# Tuning a nanobody against a Bacteroidota protein

This site asks a binder to cover hydrophobic strands and loops while accommodating the positive and negative charges scattered among them. The target is a large polyvalent protein associated domain-containing protein from Bacteroidota.

Target sequence: MKIRIKGNSVRFRLTKTEVEELCSKGAIEEVTHFKNKPFAYAVKRTTKEGIHATFEQDAITLHVDERLLDGWNHNDKVGFDHAEKIDSETTLSILLEKDFVCLDERLEDQSDNYPNPKMESQY

Starting nanobody: QVQLVESGGGLVQAGDSLRLSCAASGRTSSIYAMGWFRQAPGKERERVASINSFDGSTDYADSVKGRFTISRDNAKRTLYLQMNTLKPEDTAVYYCAALDLDGKTYWGQGTQVTVSS

This is the structural model for those sequences.
Amino acid sequence: MKIRIKGNSVRFRLTKTEVEELCSKGAIEEVTHFKNKPFAYAVKRTTKEGIHATFEQDAITLHVDERLLDGWNHNDKVGFDHAEKIDSETTLSILLEKDFVCLDERLEDQSDNYPNPKMESQY
Amino acid sequence: QVQLVESGGGLVQAGDSLRLSCAASGRTSSIYAMGWFRQAPGKERERVASINSFDGSTDYADSVKGRFTISRDNAKRTLYLQMNTLKPEDTAVYYCAALDLDGKTYWGQGTQVTVSS
């Protein structure tokens, strides 16, 4: 599972196995161990409408409406976004998405990623 | 739902620069990513560059890294491809493409780029 934080935005990318685990078990979590304490990032199923982010106890959690996740492991939907208003001047941009194969990204194993979508015409 | 119109193609010499534009219209708020693809005669269509609409992250084919730059003007709903140090191997029809969050893809008509030696 990959997380990217850039400005006031969070982006979560899930492999096939991680999407399957989220859809079947309702949660997927990763932990990065620092010397003094761990940092966690997770996606969790909720009954609350939409997609929302929390930061509590050194953990970033996306809470995703179970209705959005229904069948997501089996369909062509790329992901879900939301612009969450934090206050009158601040908005948190949220993206949860399937992780697609990328040719320039590396040494990491991409065999569990989704194939790049073929950008074909609508005919 | 989404219409894409390319412009800026043409005939240039090796070493020249060229800038392609793609105007997006219609229901553009659901676009997840945009990109440039190219197809030379007798070859499969290949990805040249892409940009994520959420955070502006970019990705390039190895053959164009350091020479081509993808960018977007959100106010004008326009995607650009700046092509520097053009080679004869860059000769192709260049297509603008978009992918929405539902997994649906949209293509422009294509613009011809011809690079002579």

All structures and outcomes here come from computed predictions, not measurements. Numbering runs sequentially along each chain, without an antibody scheme. Each trial mutates the current lead, meaning the best nanobody so far.

## Trial 1: glutamine in place of Asn52, asparagine in place of Ser57, threonine in place of Ala97, glutamate in place of Leu101

Asn52 and Ala97 only graze the target, while Ser57 hydrogen-bonds to its Arg11. Leu101 pairs backbones with target Val78 and rests against Gly79 and Asp81. With these mutations, predicted binding drops sharply.

No reliable pose emerges. Glutamate beside target Asp81 may be repelled, but that mutation is not isolated.

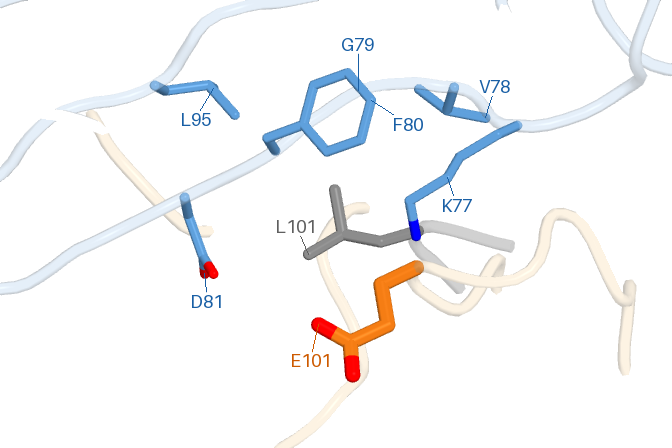
Glutamate (orange) in place of Leu101 (gray), overlaid on the earlier pose, with target Val78 and Asp81 (blue). The close-ups each come from a single predicted structure, whose polar contacts are dashed; the discussion ignores those that don't recur across predictions.

## Trial 2: tyrosine in place of Ser57, threonine in place of Asp59, methionine in place of Leu101, asparagine in place of Asp102

Ser57 and Leu101 start as above. Asp59 sits near the target's like-charged Asp104, and Asp102 salt-bridges its Lys77. What this set does, basically, is cut predicted binding severely.

The nanobody cannot be placed confidently, perhaps because links to target Arg11 and Lys77 are disturbed together.

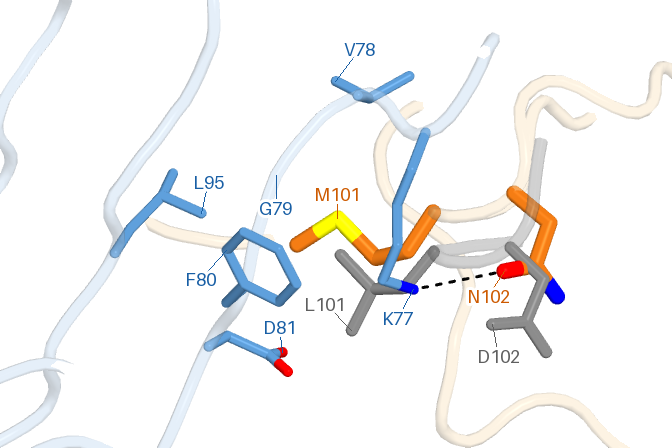
Methionine in place of Leu101 and asparagine in place of Asp102, with target Lys77 and Asp81.

## Trial 3: phenylalanine in place of Leu101

Leu101, in CDR3, lies over target Gly79 and Asp81. Phenylalanine here strengthens predicted binding and is carried forward.

The backbone bond to target Val78 survives, and the ring also reaches Phe80 and Leu95. Broader packing probably outweighs the loss of a backbone hydrogen bond between binder Asp55 and target Lys6.

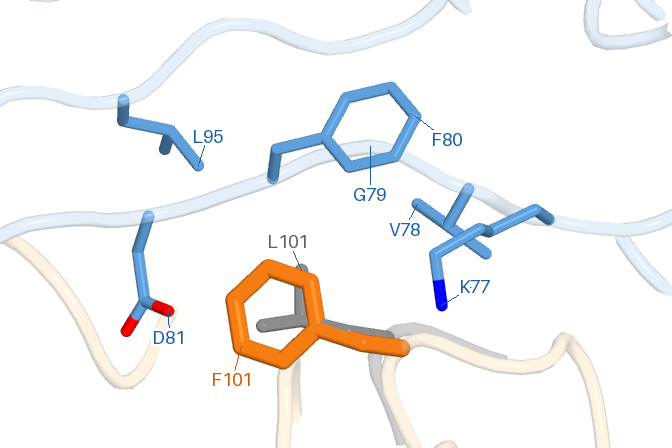
Phenylalanine in place of Leu101, with target Phe80 and Leu95.

## Trial 4: asparagine in place of Tyr106

Tyr106, also in CDR3, has no lasting contact with the target. The variant is predicted to bind about as tightly as the current lead, which stays.

Asparagine finds no partner either, which likely explains the indifference.

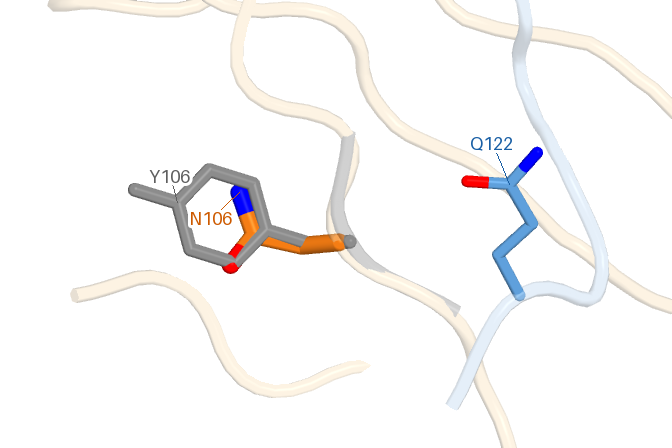
Asparagine in place of Tyr106, with target Gln122.

## Trial 5: aspartate in place of Tyr32

Tyr32, in CDR1, nestles against target Val78, Glu97 and Phe100 and hydrogen-bonds to Glu97. Between this variant and the current lead, the predicted advantage goes heavily to the lead.

No convincing complex forms. Aspartate probably sacrifices ring packing while bringing negative charge toward target Glu97.

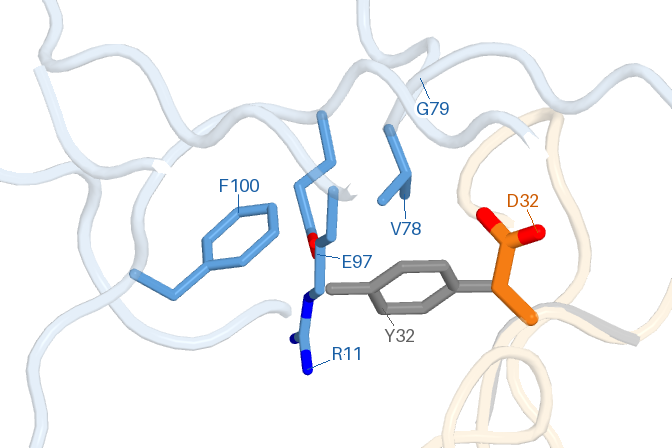
Aspartate in place of Tyr32, overlaid on the earlier pose, with target Glu97 and Phe100.

## Trial 6: tryptophan in place of Asp55, leucine in place of Phe101, alanine in place of Thr105, phenylalanine in place of Tyr106

Asp55 salt-bridges target Arg4 and Arg11, Phe101 covers the patch around target Phe80, Thr105 touches target Met119, and Tyr106 is unengaged. So altered, the binder's predicted grip is greatly loosened.

The pose is uncertain. Since the starting design docks with Leu101, removing Asp55's charge is a likelier suspect, though unproven.

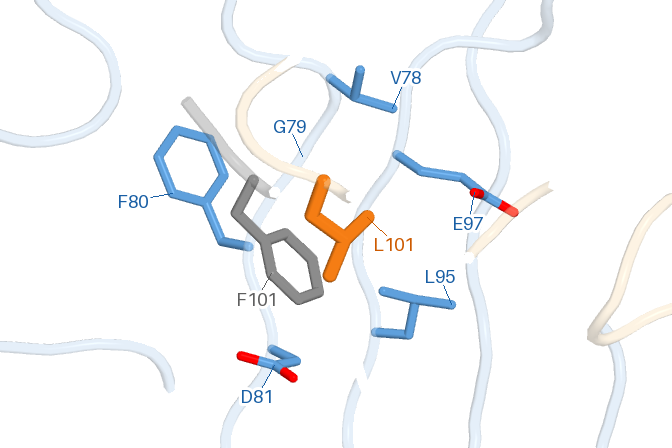
Leucine in place of Phe101, with target Phe80 and Leu95.

## Trial 7: glutamate in place of Asp59

Asp59, in CDR2, lies close to target Asp104, another acid. With glutamate, predicted binding goes up, and the variant becomes the current lead.

Glu59 leans on target Cys102 and Leu103. The charge is unchanged, so the gain plausibly comes from the extra methylene's reach.

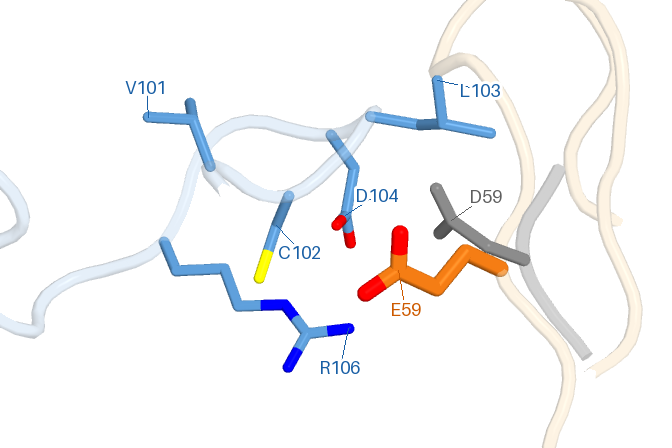
Glutamate in place of Asp59, with target Cys102, Leu103 and Asp104.

## Trial 8: isoleucine in place of Asn52, phenylalanine in place of Leu99, glutamate in place of Asp100, valine in place of Phe101

Asn52 and Asp100 make glancing contacts, Leu99 meets target Val78 and Pro117, and Phe101 covers its patch. The combined effect is a steep fall in predicted binding.

No dependable pose remains. Crowding at binder position 99 and lost coverage at 101 could both contribute.

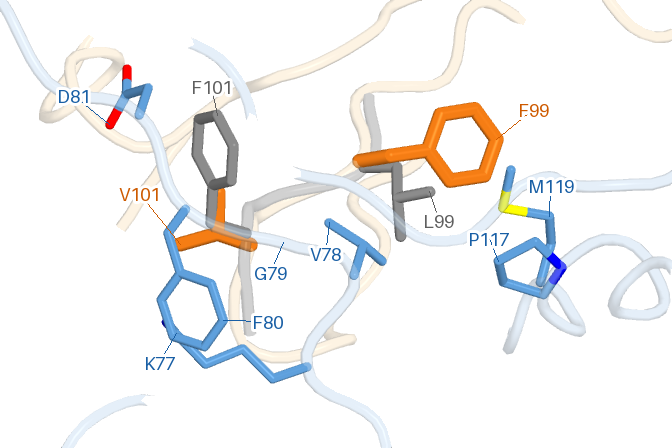
Valine in place of Phe101 and phenylalanine in place of Leu99, overlaid on the earlier pose, with target Val78 and Pro117.

## Trial 9: isoleucine in place of Ser50

Ser50, in CDR2, just brushes target Leu103. Isoleucine leaves predicted binding about as is and is not kept.

Ile50 now packs against target Leu103, whose backbone also gains a hydrogen bond with binder Glu59. These added contacts do not explain the tie.

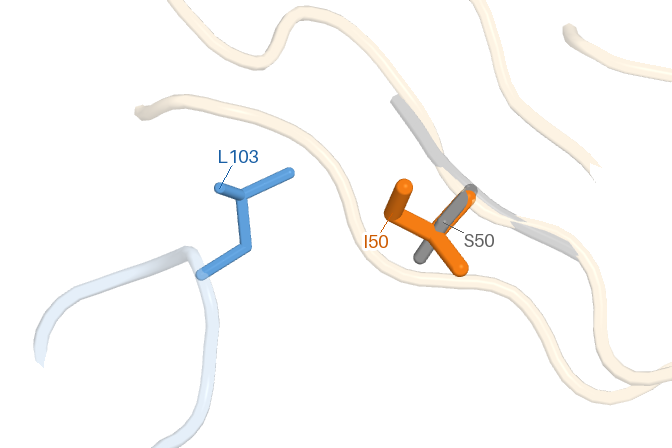
Isoleucine in place of Ser50, with target Leu103.

## Trial 10: tyrosine in place of Phe54

Phe54, in CDR2, spans two target strands, Ser9 to Arg11 and Ser93 to Leu95. The variant is predicted to bind far less tightly than the current lead.

One added hydroxyl leaves no credible pose, suggesting a snug site with no room or partner for it.

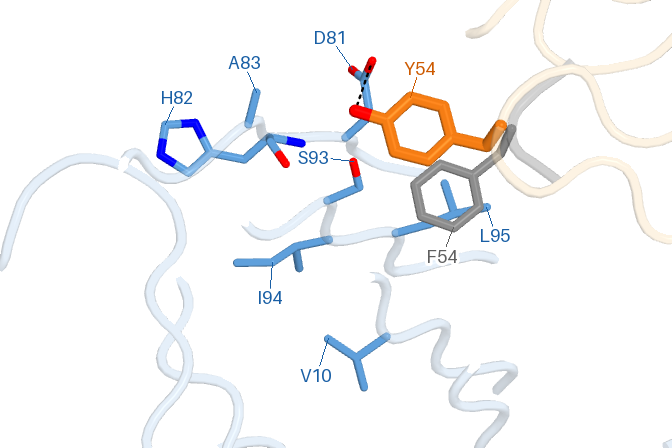
Tyrosine in place of Phe54, with target Val10, Ile94 and Leu95.

## Trial 11: tryptophan in place of Tyr32

Tyr32 contacts target Val78, Glu97 and Phe100. Tryptophan versus the current lead comes out strongly for the lead in predicted binding.

Docking is unresolved. The indole may be too bulky, and it cannot reproduce the hydroxyl's bonding geometry.

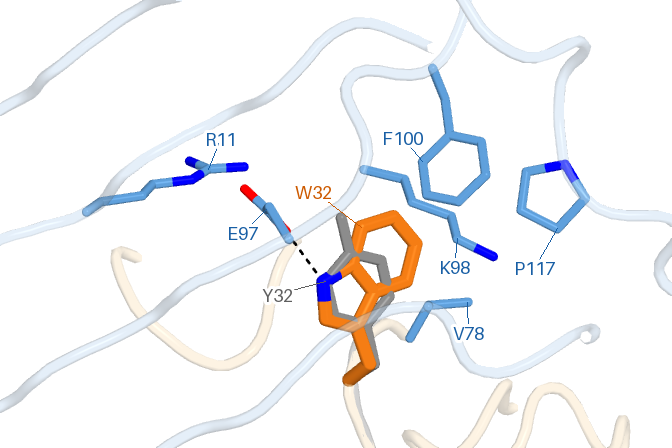
Tryptophan in place of Tyr32, with target Val78, Glu97 and Phe100.

## Trial 12: threonine in place of Ser29, glutamate in place of Ala33, isoleucine in place of Ser50, glutamate in place of Ser57

Ser29 and Ala33, in CDR1, lack steady partners. Ser50 skims target Leu103, and Ser57 hydrogen-bonds to target Arg11. These mutations tighten the predicted grip, and all four enter the current lead.

Glu57 salt-bridges target Arg4, Arg11 and Arg13, and Glu33 pairs with target Lys118. Thr29 stays unengaged, while the Leu103 contacts of trial 9 return. Because Ile50 alone ties, the new charge pairs are the likeliest cause, though neither is isolated.

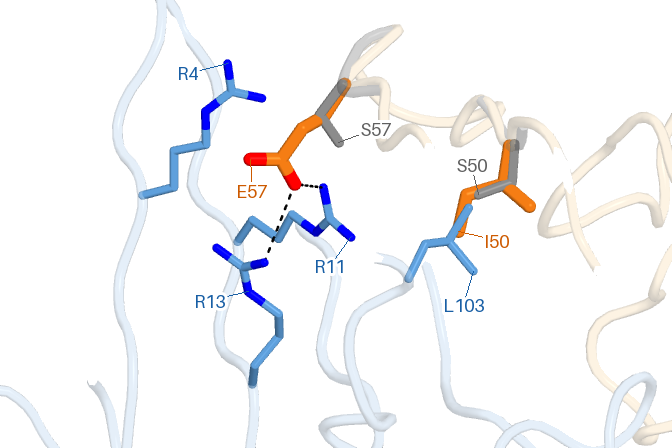
Glutamate in place of Ser57 and isoleucine in place of Ser50, with target Arg4, Arg11, Arg13 and Leu103.

## Trial 13: lysine in place of Tyr32, arginine in place of Asn52, glutamine in place of Ala97, tyrosine in place of Phe101

Tyr32 bonds to the target's Glu97, Asn52 now rests on its Arg11, Ala97 grazes its Lys118, and Phe101 reaches its Leu95. If these mutations are applied, predicted binding plunges.

No trustworthy pose results. Losing Tyr32's ring or pushing arginine toward target Arg11 could each be responsible.

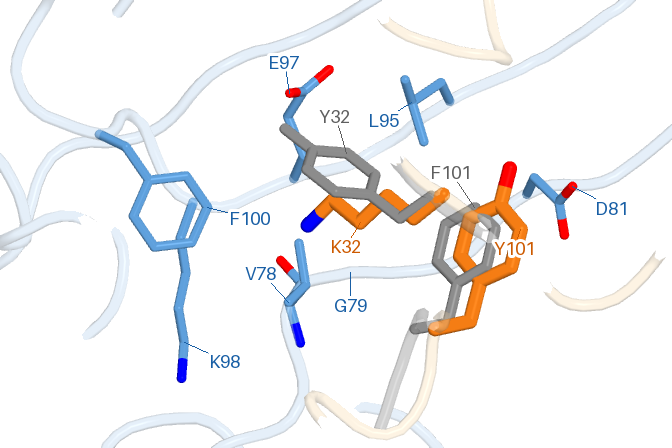
Tyrosine in place of Phe101 and lysine in place of Tyr32, overlaid on the earlier pose, with target Leu95 and Glu97.

## Trial 14: valine in place of Asp55

Asp55, in CDR2, pairs with target Arg4 and Arg11. What valine does is reduce predicted binding.

Val55 merely brushes target Ser9. Binder Glu57 also loses its bridge to target Arg13, and binder Asp62 releases target Asp104 and Glu105. The arginine cluster apparently favors having both acids at 55 and 57.

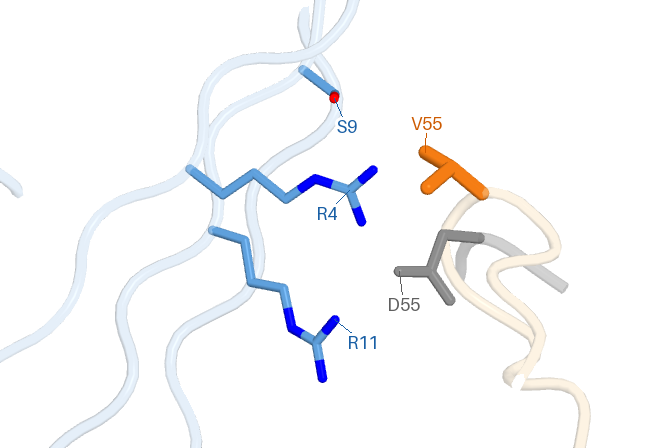
Valine in place of Asp55, with target Arg4, Ser9 and Arg11.

## Trial 15: phenylalanine in place of Tyr32, tryptophan in place of Glu57, methionine in place of Glu59, glutamine in place of Phe101

The old residues engage, respectively, the target's Glu97, arginine cluster, Leu103 loop and Phe80 patch. Replacing them weakens predicted binding drastically.

The complex has no clear arrangement. With a hydrogen bond, salt bridges and aromatic packing all at stake, blame cannot be apportioned.

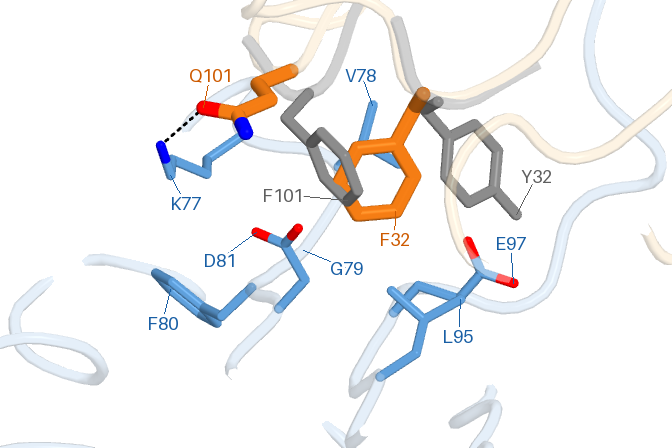
Phenylalanine in place of Tyr32 and glutamine in place of Phe101, with target Phe80 and Glu97.

## Trial 16: leucine in place of Tyr32

Tyr32 still touches target Val78, Glu97 and Phe100. The leucine variant is expected to bind less tightly than the current lead.

Leu32 settles against target Val78 and Leu95, and the pose shifts. Binder Arg47, Ile50 and Glu59 lose packing against target Asn116, Leu103 and Cys102, respectively. Tyrosine may therefore help orient the whole nanobody.

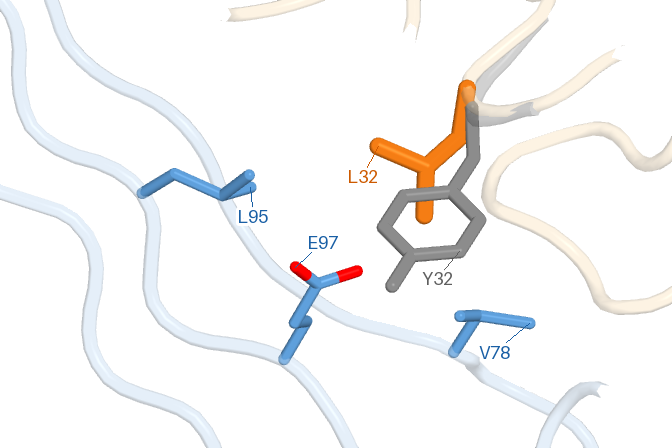
Leucine in place of Tyr32, with the old binder overlaid on the new pose beside target Val78, Leu95 and Glu97.

## Trial 17: histidine in place of Leu99

Leu99, in CDR3, sits against target Val78 and Pro117. Against histidine, the current lead holds a wide predicted advantage.

The variant finds no assured pose, probably because a flat, polar ring suits these nonpolar neighbors poorly.

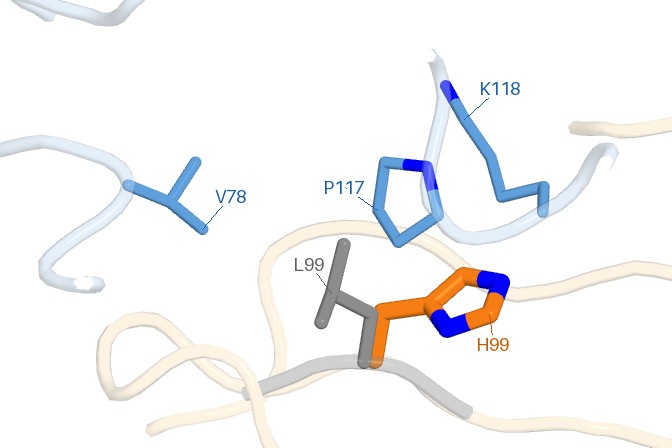
Histidine in place of Leu99, with target Val78 and Pro117.

## What this target wants

The best design comes from trial 12 and retains Phe101 and Glu59 from trials 3 and 7. It is predicted to bind far better than the start, with moderate confidence in the modelled interface.

Final sequence: QVQLVESGGGLVQAGDSLRLSCAASGRTTSIYEMGWFRQAPGKERERVAIINSFDGETEYADSVKGRFTISRDNAKRTLYLQMNTLKPEDTAVYYCAALDFDGKTYWGQGTQVTVSS

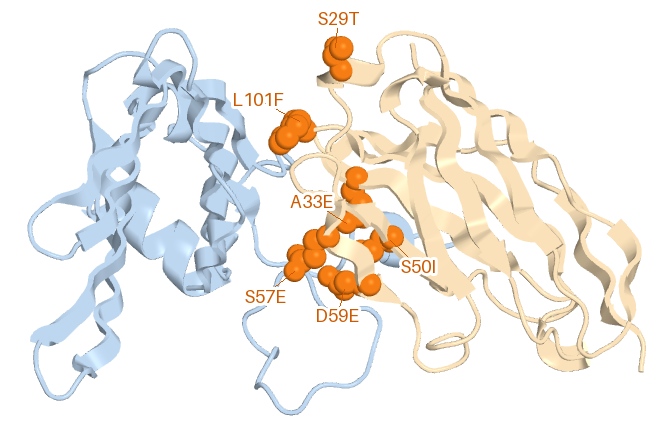
The final complex, with the target pale blue, the binder pale orange and side chains differing from the start as orange spheres.

The predictions favor a closely fitted core on the binder: tyrosine at 32 for packing and its bond to target Glu97, phenylalanine at 54 and 101 over the strands, and leucine at 99. Around it they favor acids, with Asp55 facing the target's arginines and Glu59 reaching its Leu103 loop. Binder Glu57 at those arginines and Glu33 at target Lys118 also look useful, though they are supported only as part of a group.

Avoid replacing Tyr32, removing Asp55's charge, or adding polarity at 54 or 99, and do not assume that aromatic residues are interchangeable. Binder positions 50 and 106 appear more forgiving.